Reshaping a nanobody against a bacterial VOC domain protein

The surface this nanobody covers on its target, a bacterial VOC domain-containing protein, combines strands rich in aromatic side chains with a neighboring proline-glycine loop. None of these binders has been made or tested, and all structures and binding effects are predictions.

Target sequence: MREDGKIDYIEWPGGDLPATKAFYSAAFGWTFADYGPDYVAFEGQGTDGGFAKPQEGSSDRPLVILYAHDLEAMLDKVTAAGGVITAPIFSFPGGRRFHFTDPSGNELGVWSATGVE

Starting nanobody: QVQLVESGGGSVQAGGSLRLSCAASGSTLSDYVFGWFRQAPGKEREGVAALNNGSGSTYYADSVKGRFTVSLDNAKNTVYLQMNSLKPEDTALYYCAAVEPSPHMAFISGRWDYWGQGTQVTVSA

The predicted pose of the binder on its target:
Amino acid sequence: MREDGKIDYIEWPGGDLPATKAFYSAAFGWTFADYGPDYVAFEGQGTDGGFAKPQEGSSDRPLVILYAHDLEAMLDKVTAAGGVITAPIFSFPGGRRFHFTDPSGNELGVWSATGVE
Amino acid sequence: QVQLVESGGGSVQAGGSLRLSCAASGSTLSDYVFGWFRQAPGKEREGVAALNNGSGSTYYADSVKGRFTVSLDNAKNTVYLQMNSLKPEDTALYYCAAVEPSPHMAFISGRWDYWGQGTQVTVSA
Repeated sequence: MREDGKIDYIEWPGGDLPATKAFYSAAFGWTFADYGPDYVAFEGQGTDGGFAKPQEGSSDRPLVILYAHDLEAMLDKVTAAGGVITAPIFSFPGGRRFHFTDPSGNELGVWSATGVE
Repeated sequence: QVQLVESGGGSVQAGGSLRLSCAASGSTLSDYVFGWFRQAPGKEREGVAALNNGSGSTYYADSVKGRFTVSLDNAKNTVYLQMNSLKPEDTALYYCAAVEPSPHMAFISGRWDYWGQGTQVTVSA
């Protein structure tokens, strides 16, 4: 069960996905699921995560994604604590998400599998 | 643990409408994303529409936007695809699929966990 404010997923930039899969499989025994030619995902390696081919506007840094049941309430808490929203809440087939920068300049995401009740 | 059964396929003339149904059984489906996919002869299977039950978000392929509508009846555990203004290019075997929510956006292109057997839609010129 996912908990509010916990790290839930890490998305890494991936250049050569076949080579990346081969490396983590050989070195660490990871297995992957493909999501088209531009994304691979892994589970249970301390956290779930994925590697995404760079696209226009992509960061060259990992994106740590936290979880929240009430995404609107969490956005308000992040803003009140001094975070800067870099992408307001948006929807996608897997759920909803927003992005923010923390006071150190790191960009993070927060996602929810649920909608507004 | 989820079983999906499509129905509602058939033959129709161009410009007509069909409504596909996907009856879901097994576990409670309130947390699943449902998708409609299609595969024409000799082509790769493609995602057509999706509905996230938890958030209410929908996705449509560009080729069907404005013509197709996905919806869900939670009381019946049934997903619908309303297909209007059908074209011969829409002829395909249509599949219902389900998968758990995920934080990444490449979702529609990935592996879906549960699949129906498919229902044929044929659109005559």

Numbering runs sequentially along each chain, without an antibody scheme. At the outset, the binder's CDR3 lies across target Tyr9, Tyr35, Tyr39, Phe90, Phe92 and Trp111, while all three CDRs meet the target's Pro93-Gly94 loop. Substitutions always refer to the binder, and this starting design is the first lead.

For the mutant carrying N52Q+S102V+G110W, predicted association is strongly disfavored relative to the current lead. Binder Asn52 and Ser102 originally hydrogen-bond to the backbone of the target's Pro93-Gly94 loop, and Gly110 grazes target Asp34 and Tyr35. The mutant has no reliable pose, so crowding by the bulkier side chains is only a guess.

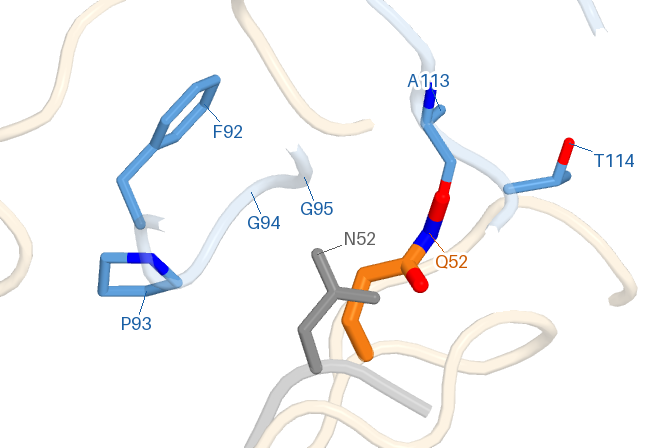
N52Q near target Pro93, Gly94 and Ala113, with the old side chain gray, the new one orange and target residues blue. In every panel, a dashed line is a polar contact in that particular model; the text goes by what most predictions agree on, which may be fewer bonds.

G54E+S102H+A106P is likely a setback. In the lead, binder Gly54 and Ser102 make backbone hydrogen bonds to target Gly115 and Gly94, and Ala106 rests on target Tyr39. Glutamate and proline could each restrict a loop's shape, but the mutant's placement is too uncertain to tell.

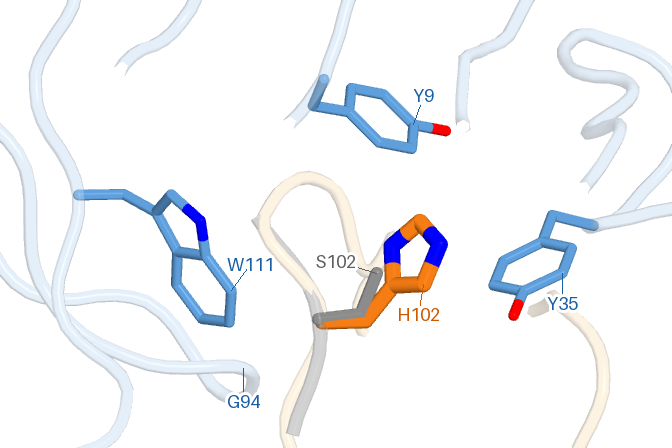
S102H with target Tyr9, Tyr35, Gly94 and Trp111.

Per the model, S102N+I108L+R111L probably boosts affinity. Binder Asn102 keeps the backbone bond to target Gly94. Leu108 settles against target Tyr35 and Tyr39, where isoleucine had no stable contact, and Leu111 lies on Tyr35, which arginine only brushed. Binder His104 gains hydrogen bonds to target Tyr9 and Tyr39, although CDR2 loses several of its own. Better nonpolar cover of the tyrosines is a plausible explanation, and all three substitutions enter the current lead.

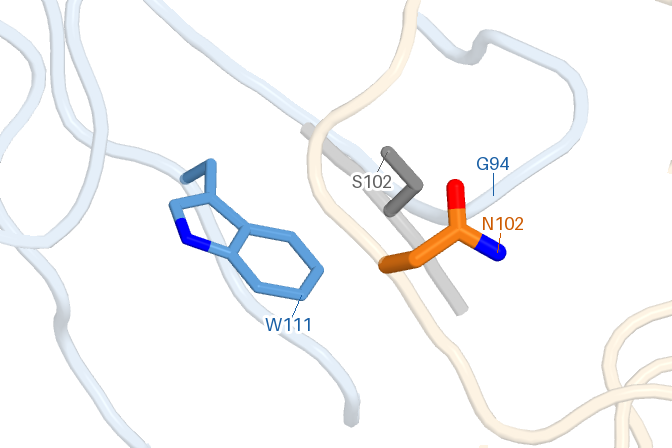
S102N beside target Gly94 and Trp111.

The H104V mutant's engagement with the target likely intensifies. Valine gives up histidine's hydrogen bonds to target Tyr9 and Tyr39 but still contacts both rings. Backbone hydrogen bonds appear from binder Pro103 to target Arg97 and from binder Gly110 to target Tyr35. A compact nonpolar side chain may let the loop seat better, outweighing the lost bonds. Val104 is carried forward.

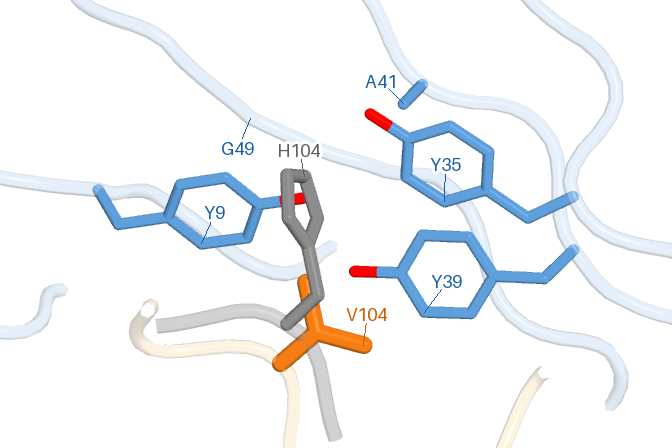
H104V among target Tyr9, Tyr35 and Tyr39.

For L108Y, the predicted call is reduced binding. Tyrosine touches target Tyr35 and Tyr39 just as leucine does, so the contacts do not explain the decline. The current lead keeps Leu108.

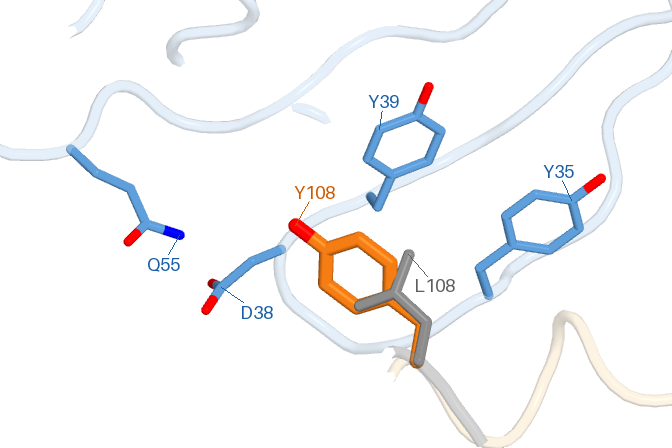
L108Y near target Tyr35 and Tyr39.

With L111R, binding drops sharply, per the model. The restored arginine still lies against target Tyr35, but binder Ala50 loses target Pro93 and binder Pro101 loses target Trp111, among other shifts. This reversion isolates one of the earlier substitutions and suggests that leucine suits the aromatic ring better than a long, charged side chain does. Leu111 stays.

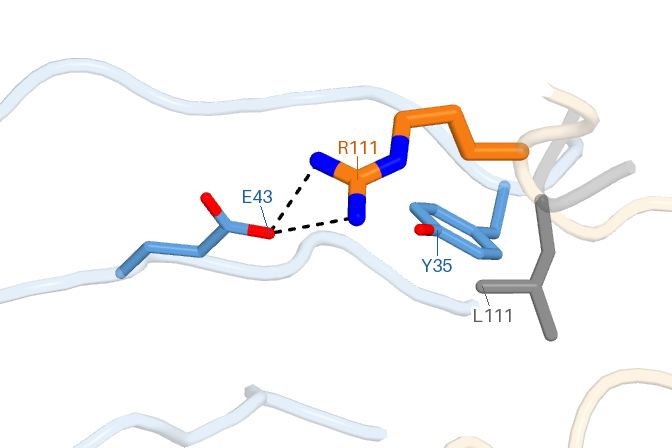
L111R with target Tyr35 and Glu43.

For the binder carrying N102R, modelled association is heavily disfavored relative to the current lead. Asn102 bonds to target Gly94 through its backbone, whereas the arginine mutant cannot be placed with confidence. Arginine has the same backbone groups, so its size or charge is the likelier problem.

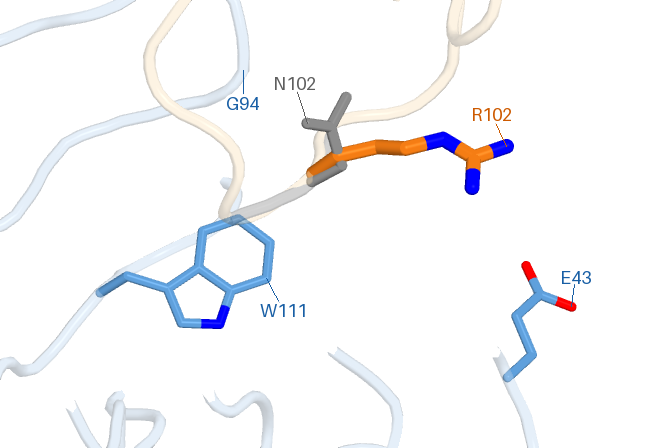
N102R with target Glu43, Gly94 and Trp111.

N53G+M105A+L108Y is likely an improvement. Binder position 53 has no lasting target contact before or after. Ala105 retains methionine's contacts with target Phe90 and Phe92 but no longer reaches Arg97, Tyr108 stays on target Tyr35 and Tyr39, and binder Tyr59 picks up target Ser91. Since L108Y alone was unfavorable, the benefit seems to depend on N53G, M105A or both, perhaps through easier loop seating. All three join the current lead.

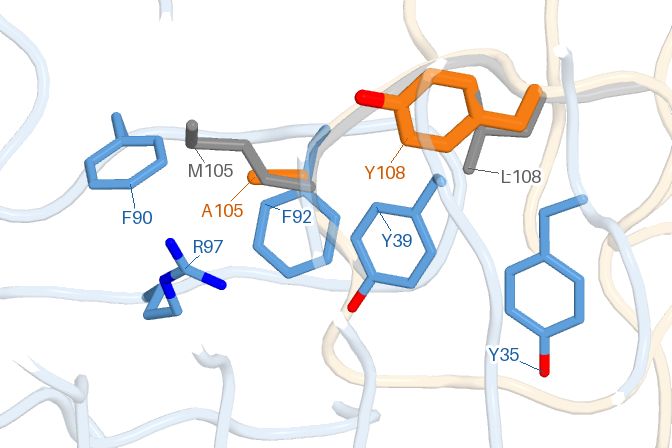
M105A and L108Y with target Tyr35, Tyr39, Phe90, Phe92 and Arg97.

Per the model, Y59F+P101L+G110A probably lowers affinity a great deal. Binder Phe59 keeps tyrosine's contacts along target Ser91 to Pro93. Leu101, however, loses proline's contact with target Trp111, and Ala110 merely touches target Tyr35 where glycine formed a backbone hydrogen bond. The bond from binder Asn102 to target Gly94 also disappears. Replacing a proline and a glycine may distort CDR3, though no one substitution can be blamed.

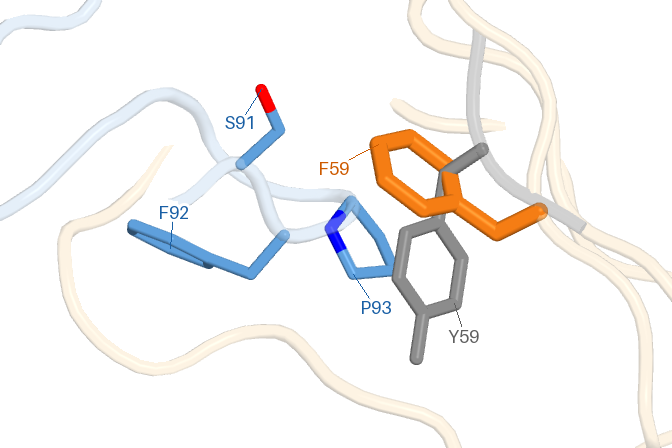
Y59F beside target Ser91, Phe92 and Pro93.

The N52E+F107L+L111V mutant's engagement likely fades markedly. Binder Asn52, which in the current lead hydrogen-bonds to the backbone of target Ala113, becomes a glutamate that hardly reaches the surface. Unlike an amide, a carboxylate cannot donate a hydrogen bond. The smaller Leu107 and Val111 still meet target Pro93 and Tyr35, respectively, but binder Pro103 loses its bond to target Arg97.

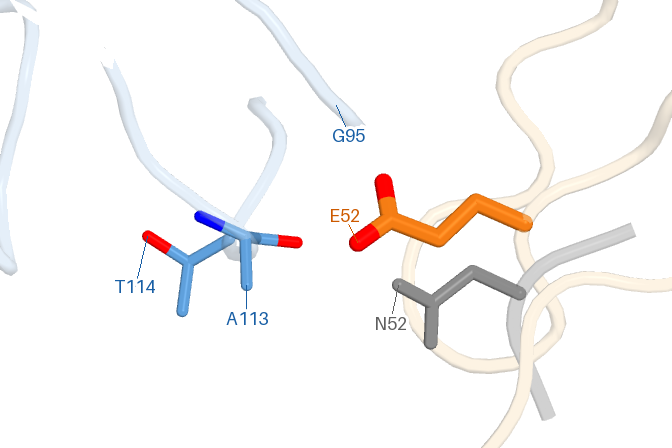
N52E near target Gly95, Ala113 and Thr114.

For V99T, the predicted call is greatly reduced binding. Neither valine nor threonine holds a contact with the target, so the interface offers no explanation. A hydroxyl at the base of CDR3 might disturb the binder's own packing.

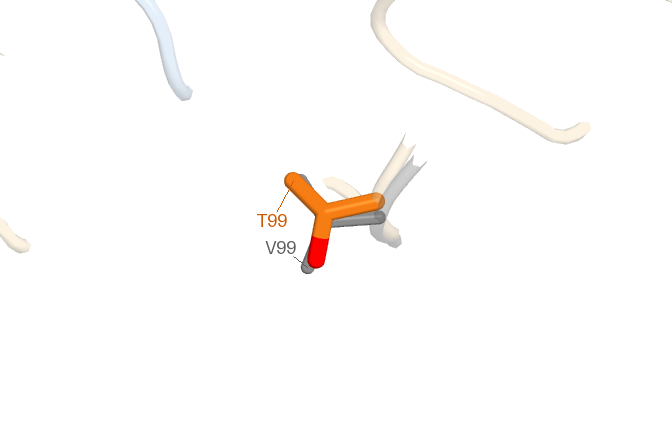
V99T, with no target residue close enough to be drawn.

With S55A+Y59F+F107L, binding falls steeply, per the model. Binder Ala55 gains contact with target Val116, where serine only skimmed Gly115, and Phe59 and Leu107 keep their predecessors' partners. Yet binder Pro101 leaves target Trp111, and Asn52 switches its bond from target Ala113 to Pro93. Y59F and F107L have each appeared in another poor mutant, but neither is isolated.

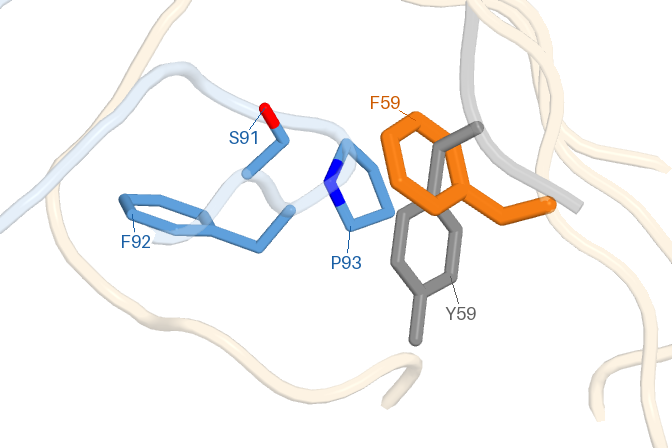
Y59F with target Ser91, Phe92 and Pro93.

For the binder carrying S57G, predicted association is on par with the current lead. Serine rests against target Val116, while glycine only brushes Gly115 to Glu117. That peripheral contact seems to contribute little, and the lead is unchanged.

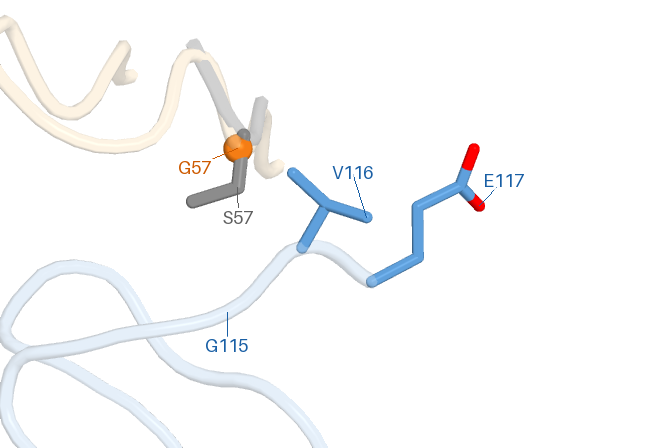
S57G near target Gly115, Val116 and Glu117.

S57G+A106G+S109E is likely a wash. Binder position 57 again loses its hold on target Val116. Position 106 remains marginally in touch with target Phe92 and Pro93, as does position 109 with target Tyr35. Such light contacts apparently leave room for change, even a new charge, but the substitutions are not kept.

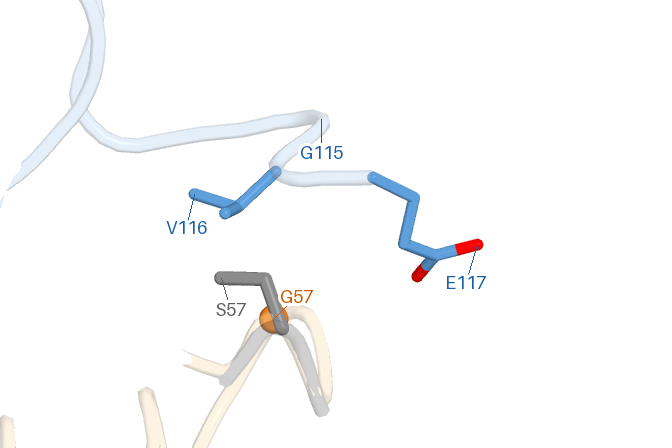
S57G with target Gly115, Val116 and Glu117.

Per the model, V33L+S55I+P103L probably lowers affinity substantially. Binder Val33 and Ser55 have only glancing contacts in the lead, but Pro103 sits against target Tyr9 and Trp111 and bonds through its backbone to Arg97. No trustworthy pose emerges. Losing that well-connected proline is a plausible cause, though all three side chains grow.

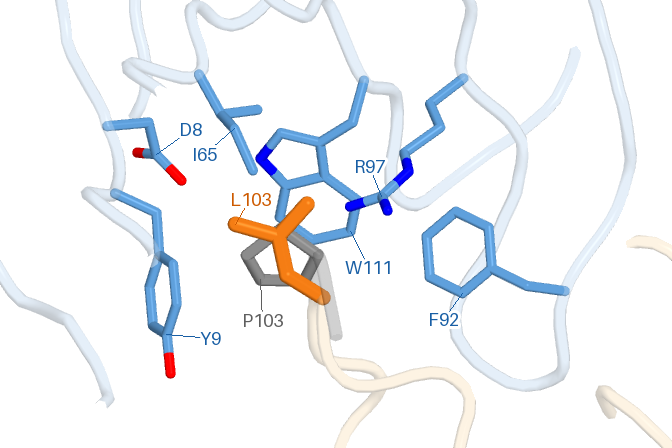
P103L among target Tyr9, Ile65, Arg97 and Trp111.

The N102F+P103L+A105G mutant's engagement likely weakens severely. The replaced residues hold target Gly94 (Asn102), Tyr9, Trp111 and Arg97 (Pro103), and Phe90 and Phe92 (Ala105). The mutant has no dependable pose, perhaps because so much of CDR3's grip is altered at once.

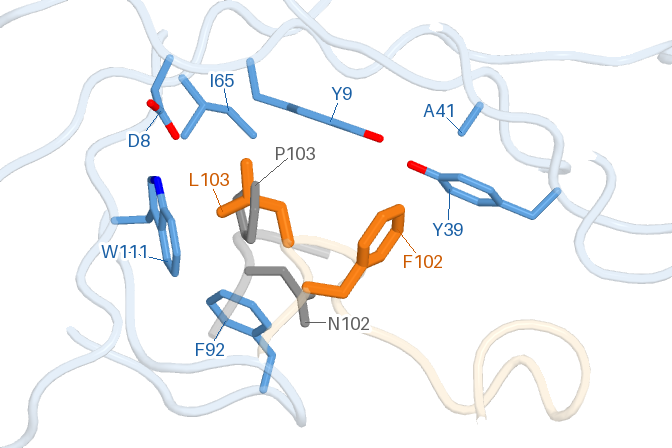
P103L and N102F with target Tyr9, Tyr39, Phe92 and Trp111.

For F107R, the predicted call is far weaker binding. Phenylalanine lies against target Pro93, a favorable type of ring-to-ring contact, whereas arginine scarcely touches it. Binder Tyr108 also loses target Tyr35, suggesting that Phe107 helps position its neighbor.

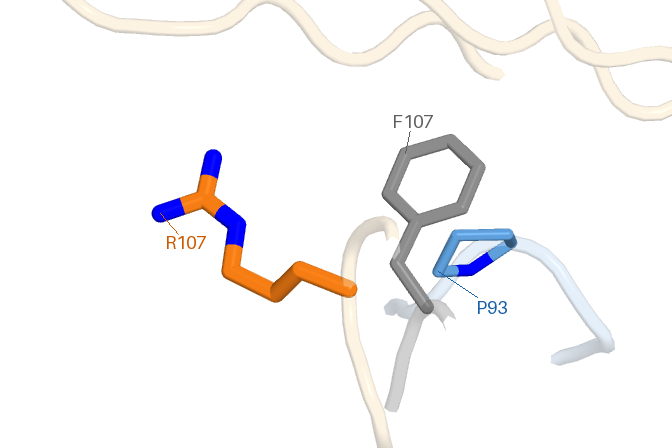
F107R beside target Pro93.

The best design overall is the lead established by N53G+M105A+L108Y, which differs from the start by N53G+S102N+H104V+M105A+I108Y+R111L. It is predicted to bind far better than the starting nanobody, and its interface is modelled with confidence.

Final nanobody: QVQLVESGGGSVQAGGSLRLSCAASGSTLSDYVFGWFRQAPGKEREGVAALNGGSGSTYYADSVKGRFTVSLDNAKNTVYLQMNSLKPEDTALYYCAAVEPNPVAAFYSGLWDYWGQGTQVTVSA

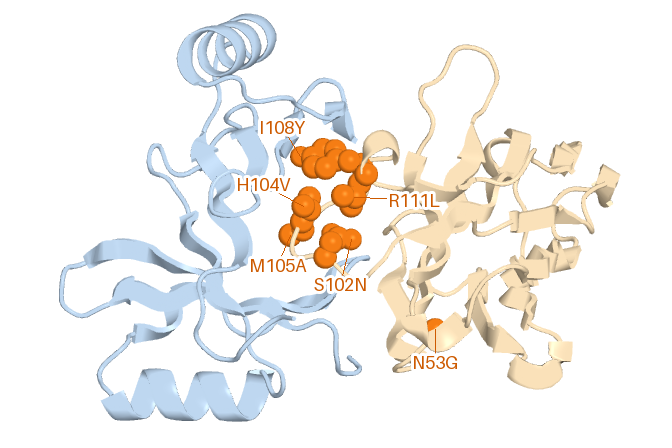
The whole final complex, with the target pale blue, the binder pale orange and side chains that differ from the start as orange spheres.

The predictions favor a binder that covers this target's aromatic surface with well-fitted, largely nonpolar CDR3 side chains. The clearest evidence supports compact Val104 against target Tyr9 and Tyr39, Leu111 against target Tyr35, and aromatic Phe107 against target Pro93. Alanine suffices at binder position 105 beside target Phe90 and Phe92. Position 108 covers target Tyr35 and Tyr39 with leucine or tyrosine, though leucine fares better in the direct comparison.

The favored designs also keep binder Pro101 and Pro103 against target Trp111, a small polar residue at 102 bonding to target Gly94, and Gly110 bonding to target Tyr35. In CDR2 they retain Asn52 near target Ala113 and Tyr59 along target Ser91 to Pro93. These preferences rest mostly on combined substitutions and are less certain. Binder positions 57, 106 and 109 appear tolerant of the changes tried. The predictions argue against arginine at 102, 107 or 111, threonine in place of Val99 and, more tentatively, bulky replacements at 102 and 103.